Substitutions in a nanobody designed against a flavin reductase family protein

The target was a flavin reductase family protein from Bacteroidaceae, possibly a single domain of it.

Target sequence: MTKGNLNNLDKSFVQNLSNNWALVTSGASDNYNMMTVNWGGIGFLWNKPVLFIFIRPERYTFEFIEKYDYFSLSFLKDDFSNVHEVCGMQSGRYINKIKETNLNPIITKNGCMLFEESILSVECKKIYSHQMSQMNYENHEFHSMIKDKGSDHKMYIAEIIDIWVND

Starting nanobody sequence (numbered sequentially, not by an antibody scheme): QVQLQESGGGLVEAGGSLRLSCLGSGLIDSIRFTGWFRQAPGKEREFVASISKSGSYTNYADSVKGRFTISRDNAKNTVYLQMSSLKPEDTAVYYCAGLLPDQWLVWGQGTQVTVSS

Predicted starting complex, target first:
Amino acid sequence: MTKGNLNNLDKSFVQNLSNNWALVTSGASDNYNMMTVNWGGIGFLWNKPVLFIFIRPERYTFEFIEKYDYFSLSFLKDDFSNVHEVCGMQSGRYINKIKETNLNPIITKNGCMLFEESILSVECKKIYSHQMSQMNYENHEFHSMIKDKGSDHKMYIAEIIDIWVND
Amino acid sequence: QVQLQESGGGLVEAGGSLRLSCLGSGLIDSIRFTGWFRQAPGKEREFVASISKSGSYTNYADSVKGRFTISRDNAKNTVYLQMSSLKPEDTAVYYCAGLLPDQWLVWGQGTQVTVSS
Repeated sequence: MTKGNLNNLDKSFVQNLSNNWALVTSGASDNYNMMTVNWGGIGFLWNKPVLFIFIRPERYTFEFIEKYDYFSLSFLKDDFSNVHEVCGMQSGRYINKIKETNLNPIITKNGCMLFEESILSVECKKIYSHQMSQMNYENHEFHSMIKDKGSDHKMYIAEIIDIWVND
Repeated sequence: QVQLQESGGGLVEAGGSLRLSCLGSGLIDSIRFTGWFRQAPGKEREFVASISKSGSYTNYADSVKGRFTISRDNAKNTVYLQMSSLKPEDTAVYYCAGLLPDQWLVWGQGTQVTVSS
């Protein structure tokens, strides 16, 4: 992977996230975990480019993202159904996701984990987090959607440190 | 607004066969993967098998590979788990699950499979 820039986060970001999904990866080189996500965003806060991610507290990756300062968001080159099945439906508590996915890790100078199979990875450092709550929904429709699904997501806002690309 | 309902569980002798069904209703087109999990008494729920929406991708736990087959009939909104060469250690409550876009798994209520020795 080579170093990119903010122009790689273009108008297709939201559609790519919602349609193709992505991986959130957190941890150290000897102990990391990942999960499939399709919620997220990009913005500008605190005079910095930022990434938004949303992680449910019951997911194994939540333990990693709470502990480590850095995480990555990675978009894979192709469909990668095996990766998104394993990382979306299964838990790293019970399986070795690294073995089951056969992804090839790359480690940044900040210790952030990326994958060679990615077309685009965003290296992030956490700034702010907040647990989403039923009492804060302004629309009853969305309030009703959360009621029967367990814990709502914890939102993380992170500074975009580097962008990594493959051709 | 997605609902999954399992059926086909029961008592079966070791070496026997059983087919589980998972009927989906509601906004089932949003499910990218459907799978089966099982939970034996006092144990954590464990992955058994999964299938993509198109049916082109399947995955199996090592413990069931070669004995269980997952399939789907999209015209009937149903995912099947064909279980063969059943062993007493396959005894569990079997749950159907669907992966929704919101990082949520929707779960069925479960169906009991008991394999007698």

Nothing was measured in a laboratory: all structures and outcomes were computed predictions.

1. The first variant combined Y57H and N59S in CDR2. The binder's Tyr57 had rested against Ser81, Asn82 and Glu85 of a target helix, and both it and Asn59 had hydrogen-bonded to Glu85. With these substitutions, the binder was expected to bind less tightly, so the starting design remained the baseline. His57 still lay against the target's Asn82 and Glu85, and Ser59 only grazed Glu85, with neither keeping its hydrogen bond. The shorter side chains probably could not reach the carboxylate well, although their separate effects were unknown.

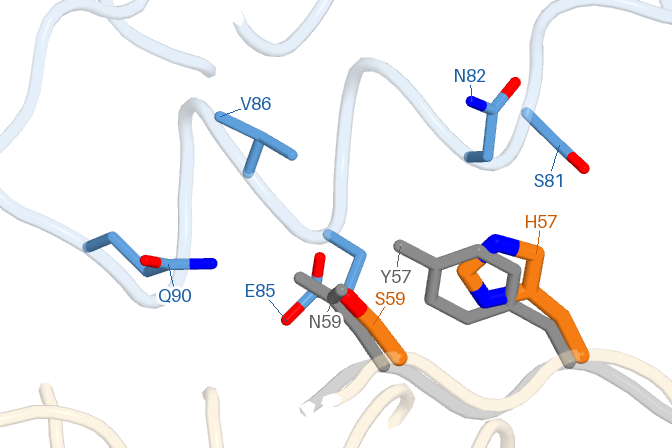
Y57H and N59S beside target Ser81, Asn82 and Glu85, with old side chains in gray, new ones in orange and target residues in blue. The close-ups each come from a single predicted structure, whose polar contacts are dashed; the description keeps to bonds found in a majority of the models.

2. P101G changed a CDR3 proline that had lain against the target's Trp21 and formed a hydrogen bond to Asn38 through its backbone. The computed verdict was that it stabilized binding, and P101G entered the baseline. Gly101 only brushed the target's Trp21, Val37 and Asn38, but the binder's Phe33 now reached Trp21, and its Gln103 exchanged contact with Val37 for contact with Arg56. Proline restricts the backbone whereas glycine frees it, so the loop may have settled into a better fit.

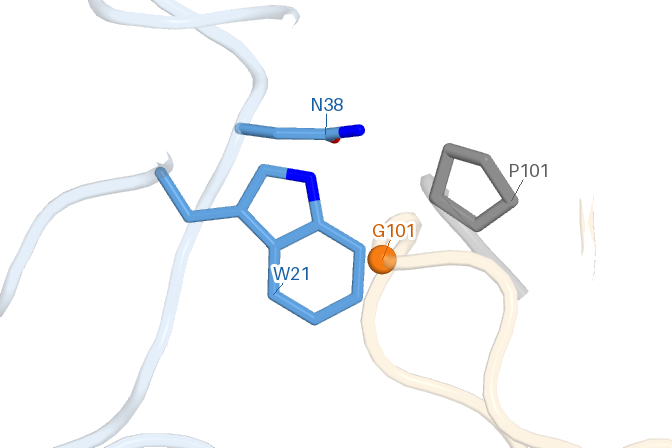
P101G beside target Trp21 and Asn38.

3. L99T and Q103K were made together in CDR3. The binder's Leu99 had nestled against the target's Trp21, Gly88 and Met89, while Gln103 had touched Met35 and Arg56 and hydrogen-bonded to the backbone of Phe54 and Arg56. Predicted affinity turned out much lower, and both substitutions were discarded. The variant had no reliable docked structure from which to read contacts. Threonine may have covered the hydrophobic patch poorly, and lysine may have been repelled by the target's Arg56 and Arg59, but neither was tested alone.

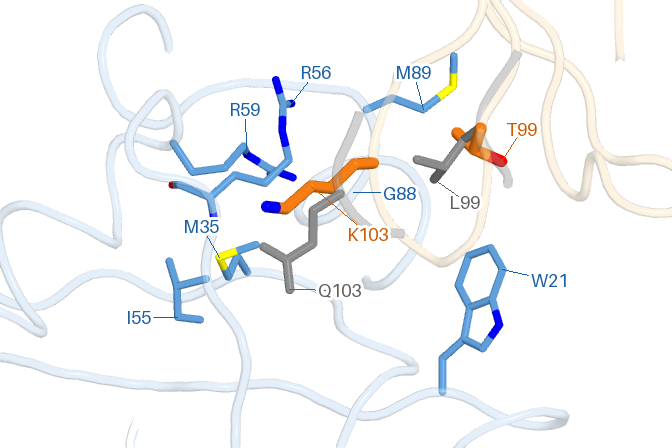
L99T and Q103K laid onto the earlier design's pose, near target Trp21, Arg56, Arg59 and Met89.

4. R32G removed a CDR1 side chain that had lain against the target's Trp21, hydrogen-bonded to the backbone of Asn20 and formed a salt bridge with Asp79. The modelled outcome was a strongly destabilized complex, and the baseline kept Arg32. The binder could no longer be placed with confidence. A long side chain with a charged tip can both cover an aromatic ring and donate hydrogen bonds beyond it, and the loss of that combination was a plausible cause.

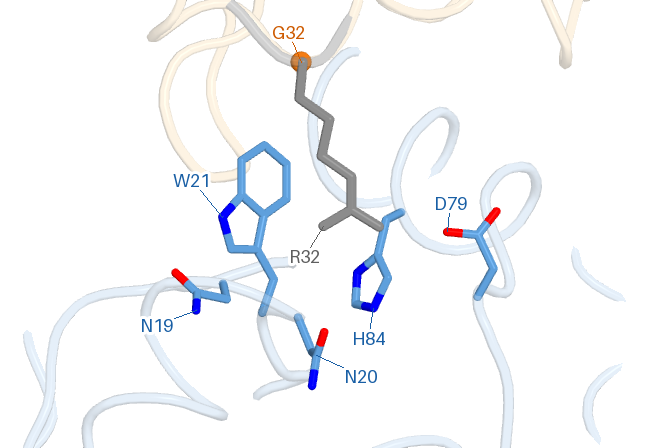
R32G laid onto the earlier design's pose, near target Asn20, Trp21 and Asp79.

5. Q103D replaced the CDR3 glutamine that had touched the target's Met35 and Arg56 and bonded to the backbone of Phe54 and Arg56. In the prediction it appeared beneficial to binding, and it joined P101G in the baseline. Asp103 kept the hydrogen bonding with the target's Arg56, lay against Arg56, Arg59 and His153, and formed a salt bridge with Arg59. The backbone of the binder's Leu100 also gained a hydrogen bond to the target's Asn38. A negative charge probably suited this arginine-bearing loop better than a neutral amide did.

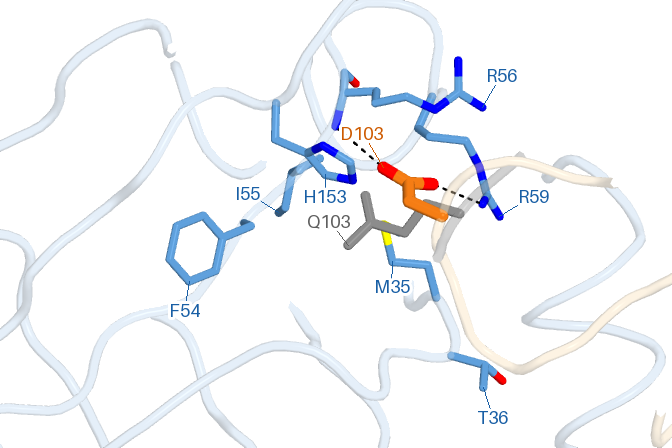
Q103D among target Phe54, Arg56, Arg59 and His153.

6. The next variant paired Y57R in CDR2 with D103V in CDR3. The binder's Tyr57 had lain along the target helix and bonded to Glu85, and Asp103 had engaged the target's Arg56, Arg59 and His153. With this pair, the binder was expected to bind far less tightly, and neither substitution was kept. Arg57 made only glancing contact with the target's Asp79, Ser81 and Asn82, and did not pair with Glu85. Val103 moved to the target's Trp21, Thr36, Val37 and Asn38, while the binder's Arg32 lost its salt bridge with Asp79. The loss of polar anchors in several loops probably outweighed the new contacts, though the effect could not be assigned to either substitution.

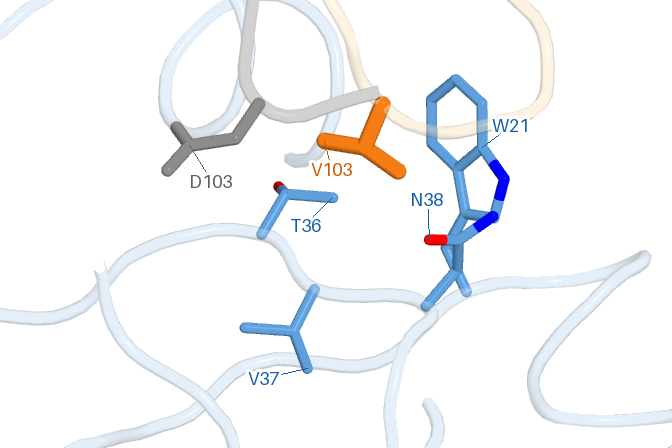
D103V near target Trp21, Thr36, Val37 and Asn38, with the old binder laid onto the new pose.

7. D102Q altered a CDR3 residue that had rested on the target's Trp39 and bonded to Asn38 through its own backbone. The computed verdict was roughly neutral for binding, so the baseline was unchanged. Gln102 spread across the target's Met35, Val37, Asn38 and Trp39 and hydrogen-bonded to the backbone of Asn38, Trp39 and Phe54, and the binder's Asp103 gained a bond to His153. However, the binder's Leu100 lost its bond to Asn38, and Trp104 drew away from the target's Arg56 and Lys149. The gains and losses may have cancelled.

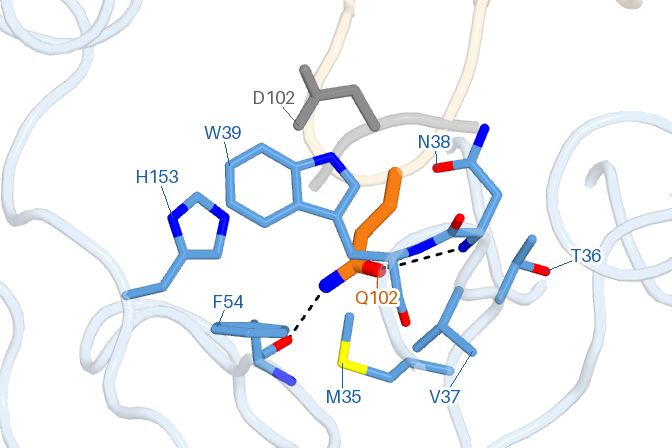
D102Q among target Met35, Val37, Asn38, Trp39 and Phe54.

8. F33V in CDR1 was combined with G101A in CDR3. The binder's Phe33 had contacted the target's Trp21, Ser81, His84, Glu85 and Met89, and Gly101 had shared a backbone-to-backbone hydrogen bond with the target's Asn38. Predicted affinity came out far lower, and the variant was set aside. No dependable binding arrangement emerged. Valine was probably too small to span the surface that the aromatic ring had covered, and alanine may have restricted the loop, but their contributions could not be separated.

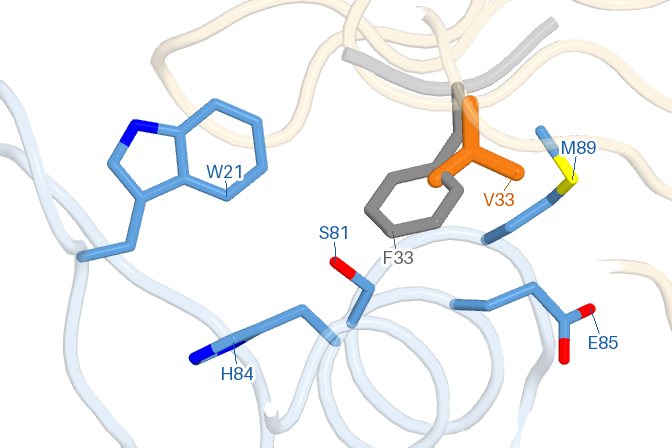
F33V near target Trp21, Ser81, His84, Glu85 and Met89.

9. R32L and F33V changed adjacent CDR1 residues. The binder's Arg32 had touched the target's Trp21, bonded to the backbone of Asn20 and Asp79, and paired with the charge of Asp79. Phe33 had bridged Trp21 and the target helix. The modelled outcome was a greatly destabilized complex, and the baseline stood. Again the binder's position was uncertain. Leucine could offer nonpolar contact but no side-chain hydrogen bond. F33V was shared with the previous variant, which cast suspicion on it without isolating its effect.

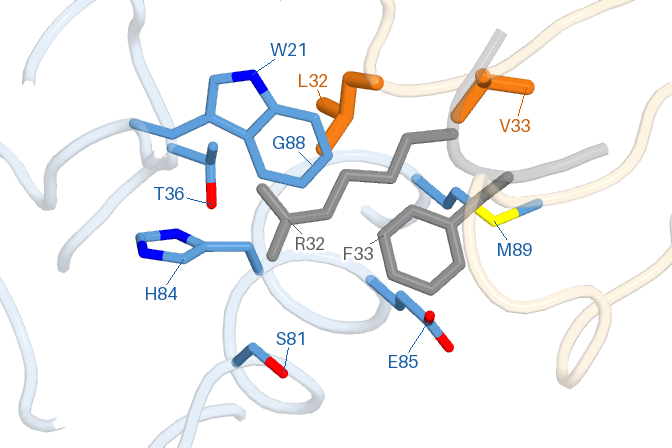
R32L and F33V near target Trp21, His84, Glu85 and Met89.

10. R32K exchanged one basic residue for another at the CDR1 position that had engaged the target's Asn20, Trp21 and Asp79. It appeared to be of little consequence for predicted binding and was not adopted at this step. Lys32 stayed against the target's Trp21 and hydrogen-bonded to the backbone of Asn19, with no salt bridge to Asp79. That salt bridge therefore seemed dispensable. The contrast with glycine suggested that the position mainly needed a long, positively charged side chain able to cover Trp21 and reach the nearby backbone.

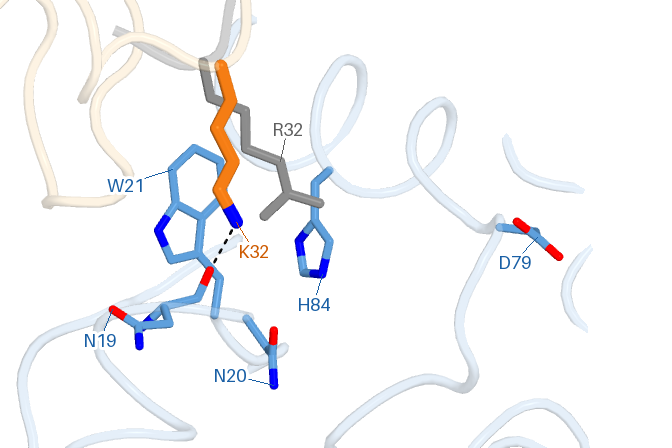
R32K beside target Asn19, Asn20, Trp21 and Asp79.

11. G35S in CDR1 was paired with S50R in CDR2. The binder's Gly35 had only just touched the target's Met89, while Ser50 had sat against Glu85 and hydrogen-bonded to it. With both substitutions, the binder was expected to bind much more weakly, and they were dropped. The prediction yielded no trustworthy placement. Arginine might seem a natural partner for glutamate, but serine was already within bonding distance, so a much larger side chain may have had no room. Ser35 could also have crowded the target's Met89.

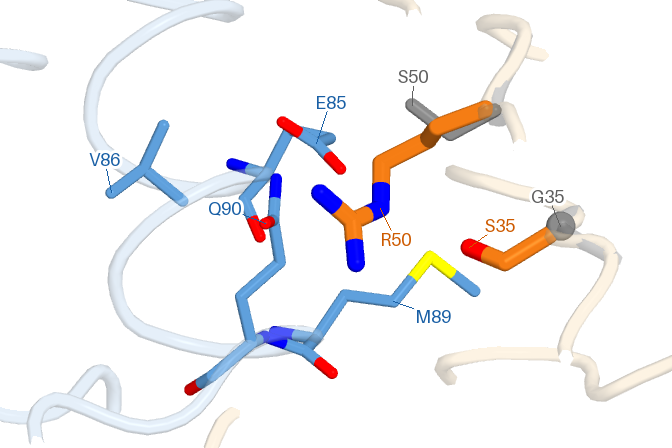
G35S and S50R laid onto the earlier design's pose, near target Glu85 and Met89.

12. G98S added a small polar side chain to CDR3, where the binder's Gly98 had skimmed the target's Met89. The computed verdict was that it destabilized binding, so the glycine stayed. Ser98 made no consistent contact with the target, and the binder's Asp102 lost its backbone hydrogen bond to the target's Asn38. The effect was probably indirect, with serine altering the shape of the loop farther along.

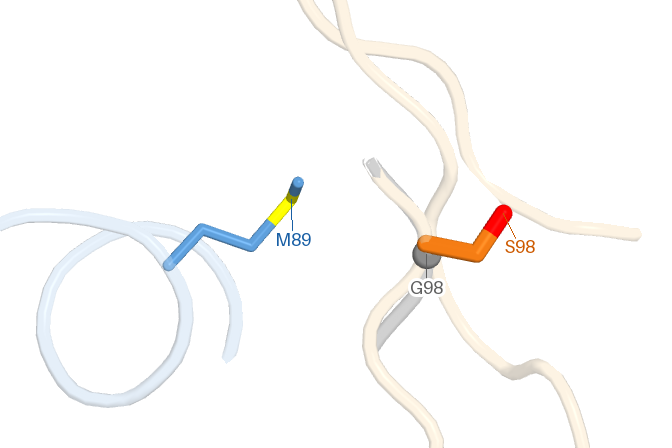
G98S near target Met89.

13. W104I replaced a CDR3 tryptophan that had lain against the target's Arg56, Ile146, Lys149, Asp152 and His153 and hydrogen-bonded to the backbone of Ser151. Predicted affinity turned out lower, and Trp104 was retained. Ile104 touched only the target's Lys149, although the binder's Asp102 gained a hydrogen bond to His153. Isoleucine has neither the broad face of an indole nor its NH donor, which probably explained why hydrophobic character alone was not enough.

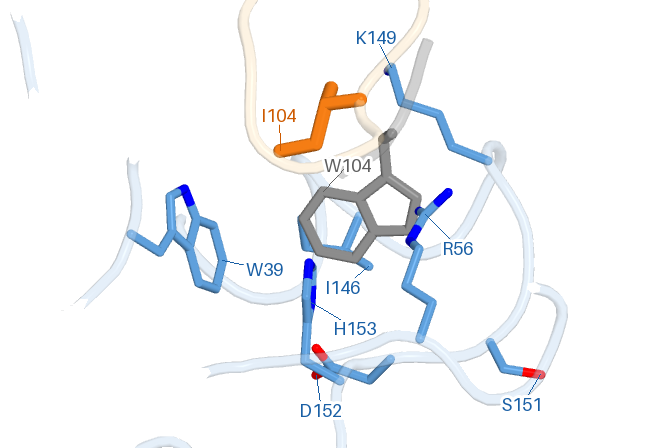
W104I among target Arg56, Ile146, Lys149, Ser151 and His153.

14. R32K and D102Q were next made together. In the baseline, the binder's Arg32 had engaged the target's Asn20, Trp21 and Asp79, and Asp102 had contacted Asn38 and Trp39. The modelled outcome was a more stable complex, and both substitutions entered the baseline. Lys32 again lay on the target's Trp21 and bonded to the backbone of Asn19. Gln102 again reached Met35 and Val37 and bonded to the backbone of Asn38, Trp39 and Phe54, while the binder's Asp103 bonded to His153. The binder's Phe33 shifted toward the target's Asn82 and away from Ser81 and Met89. Each substitution had been about neutral alone and had made the same contacts, so the contacts did not explain the joint gain.

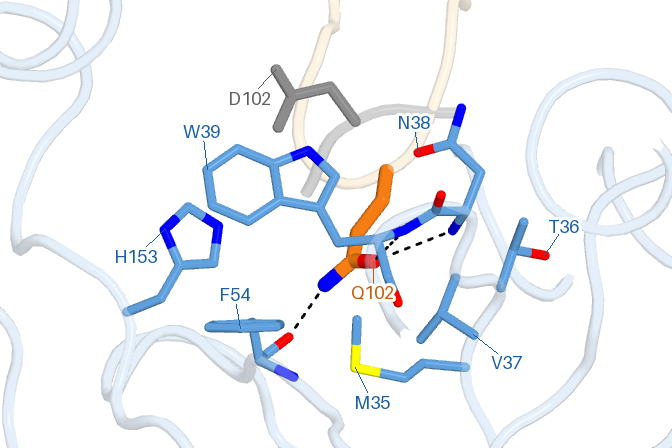
D102Q among target Met35, Val37, Asn38, Trp39, Phe54 and His153.

15. F33K in CDR1 was combined with Y57S in CDR2. The binder's Phe33 had lain against the target's Asn82, His84 and Glu85, and Tyr57 had touched Asn82 and hydrogen-bonded to Glu85. In the prediction the pair appeared highly detrimental to binding, and it was not carried forward. No convincing docked structure was obtained. Both aromatic rings facing this stretch of helix had been removed at once, and any attraction between lysine and the target's Glu85 apparently could not make up for them.

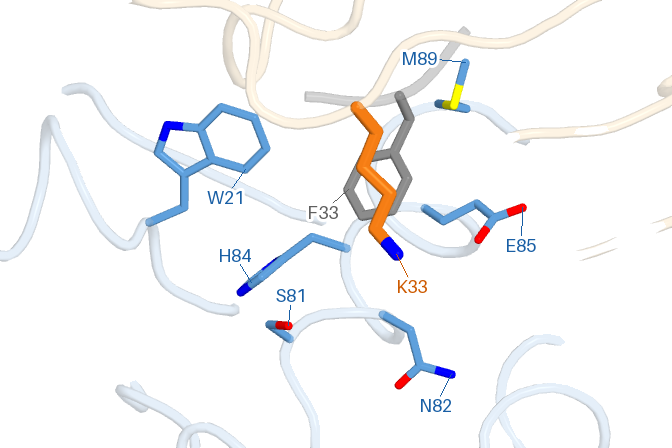
F33K near target Asn82, His84 and Glu85.

The best design overall was variant 14, which carried R32K, P101G, D102Q and Q103D. It was predicted to bind far better than the starting nanobody, and its interface was modelled with confidence.

Final nanobody sequence: QVQLQESGGGLVEAGGSLRLSCLGSGLIDSIKFTGWFRQAPGKEREFVASISKSGSYTNYADSVKGRFTISRDNAKNTVYLQMSSLKPEDTAVYYCAGLLGQDWLVWGQGTQVTVSS

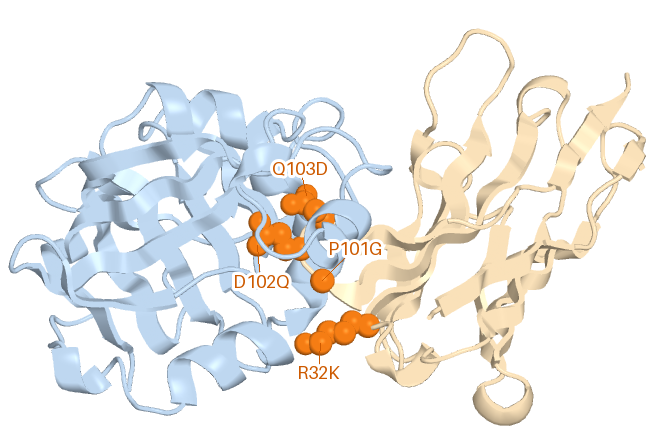
The whole final complex, with the target in pale blue, the binder in pale orange and the side chains that differ from the start as orange spheres.

On the target helix, the predictions favored surrounding Glu85 with neutral hydrogen-bond donors, supplied by the binder's Ser50, Tyr57 and Asn59, with the ring of Phe33 alongside. The target's Met89 was covered by the binder's nonpolar Phe37, Leu99 and Leu105. The framework residues Phe47 and Glu44, which like Phe37 and Leu105 were never varied, met the target's Gln90 and Tyr94, respectively. Beside the target's Trp21, the predictions favored a long basic side chain at binder position 32.

In CDR3, they favored glycine at 98 and 101 and an acidic residue at 103, facing the target's Arg56 and Arg59. Glutamine at 102, bonding to the target backbone at Asn38, Trp39 and Phe54, helped only in company with Lys32. Tryptophan was preferred to isoleucine at 104, although it was not among the main contacts of the final design.

The predictions argued against removing the side chain at binder position 32, adding one at 98 or shrinking the one at 104. Less certainly, because these substitutions were only tested in pairs, they also argued against replacing the aromatic residues at 33 and 57, shortening Asn59, enlarging Gly35 or Ser50, making position 99 polar, and placing a basic or nonpolar residue at 103.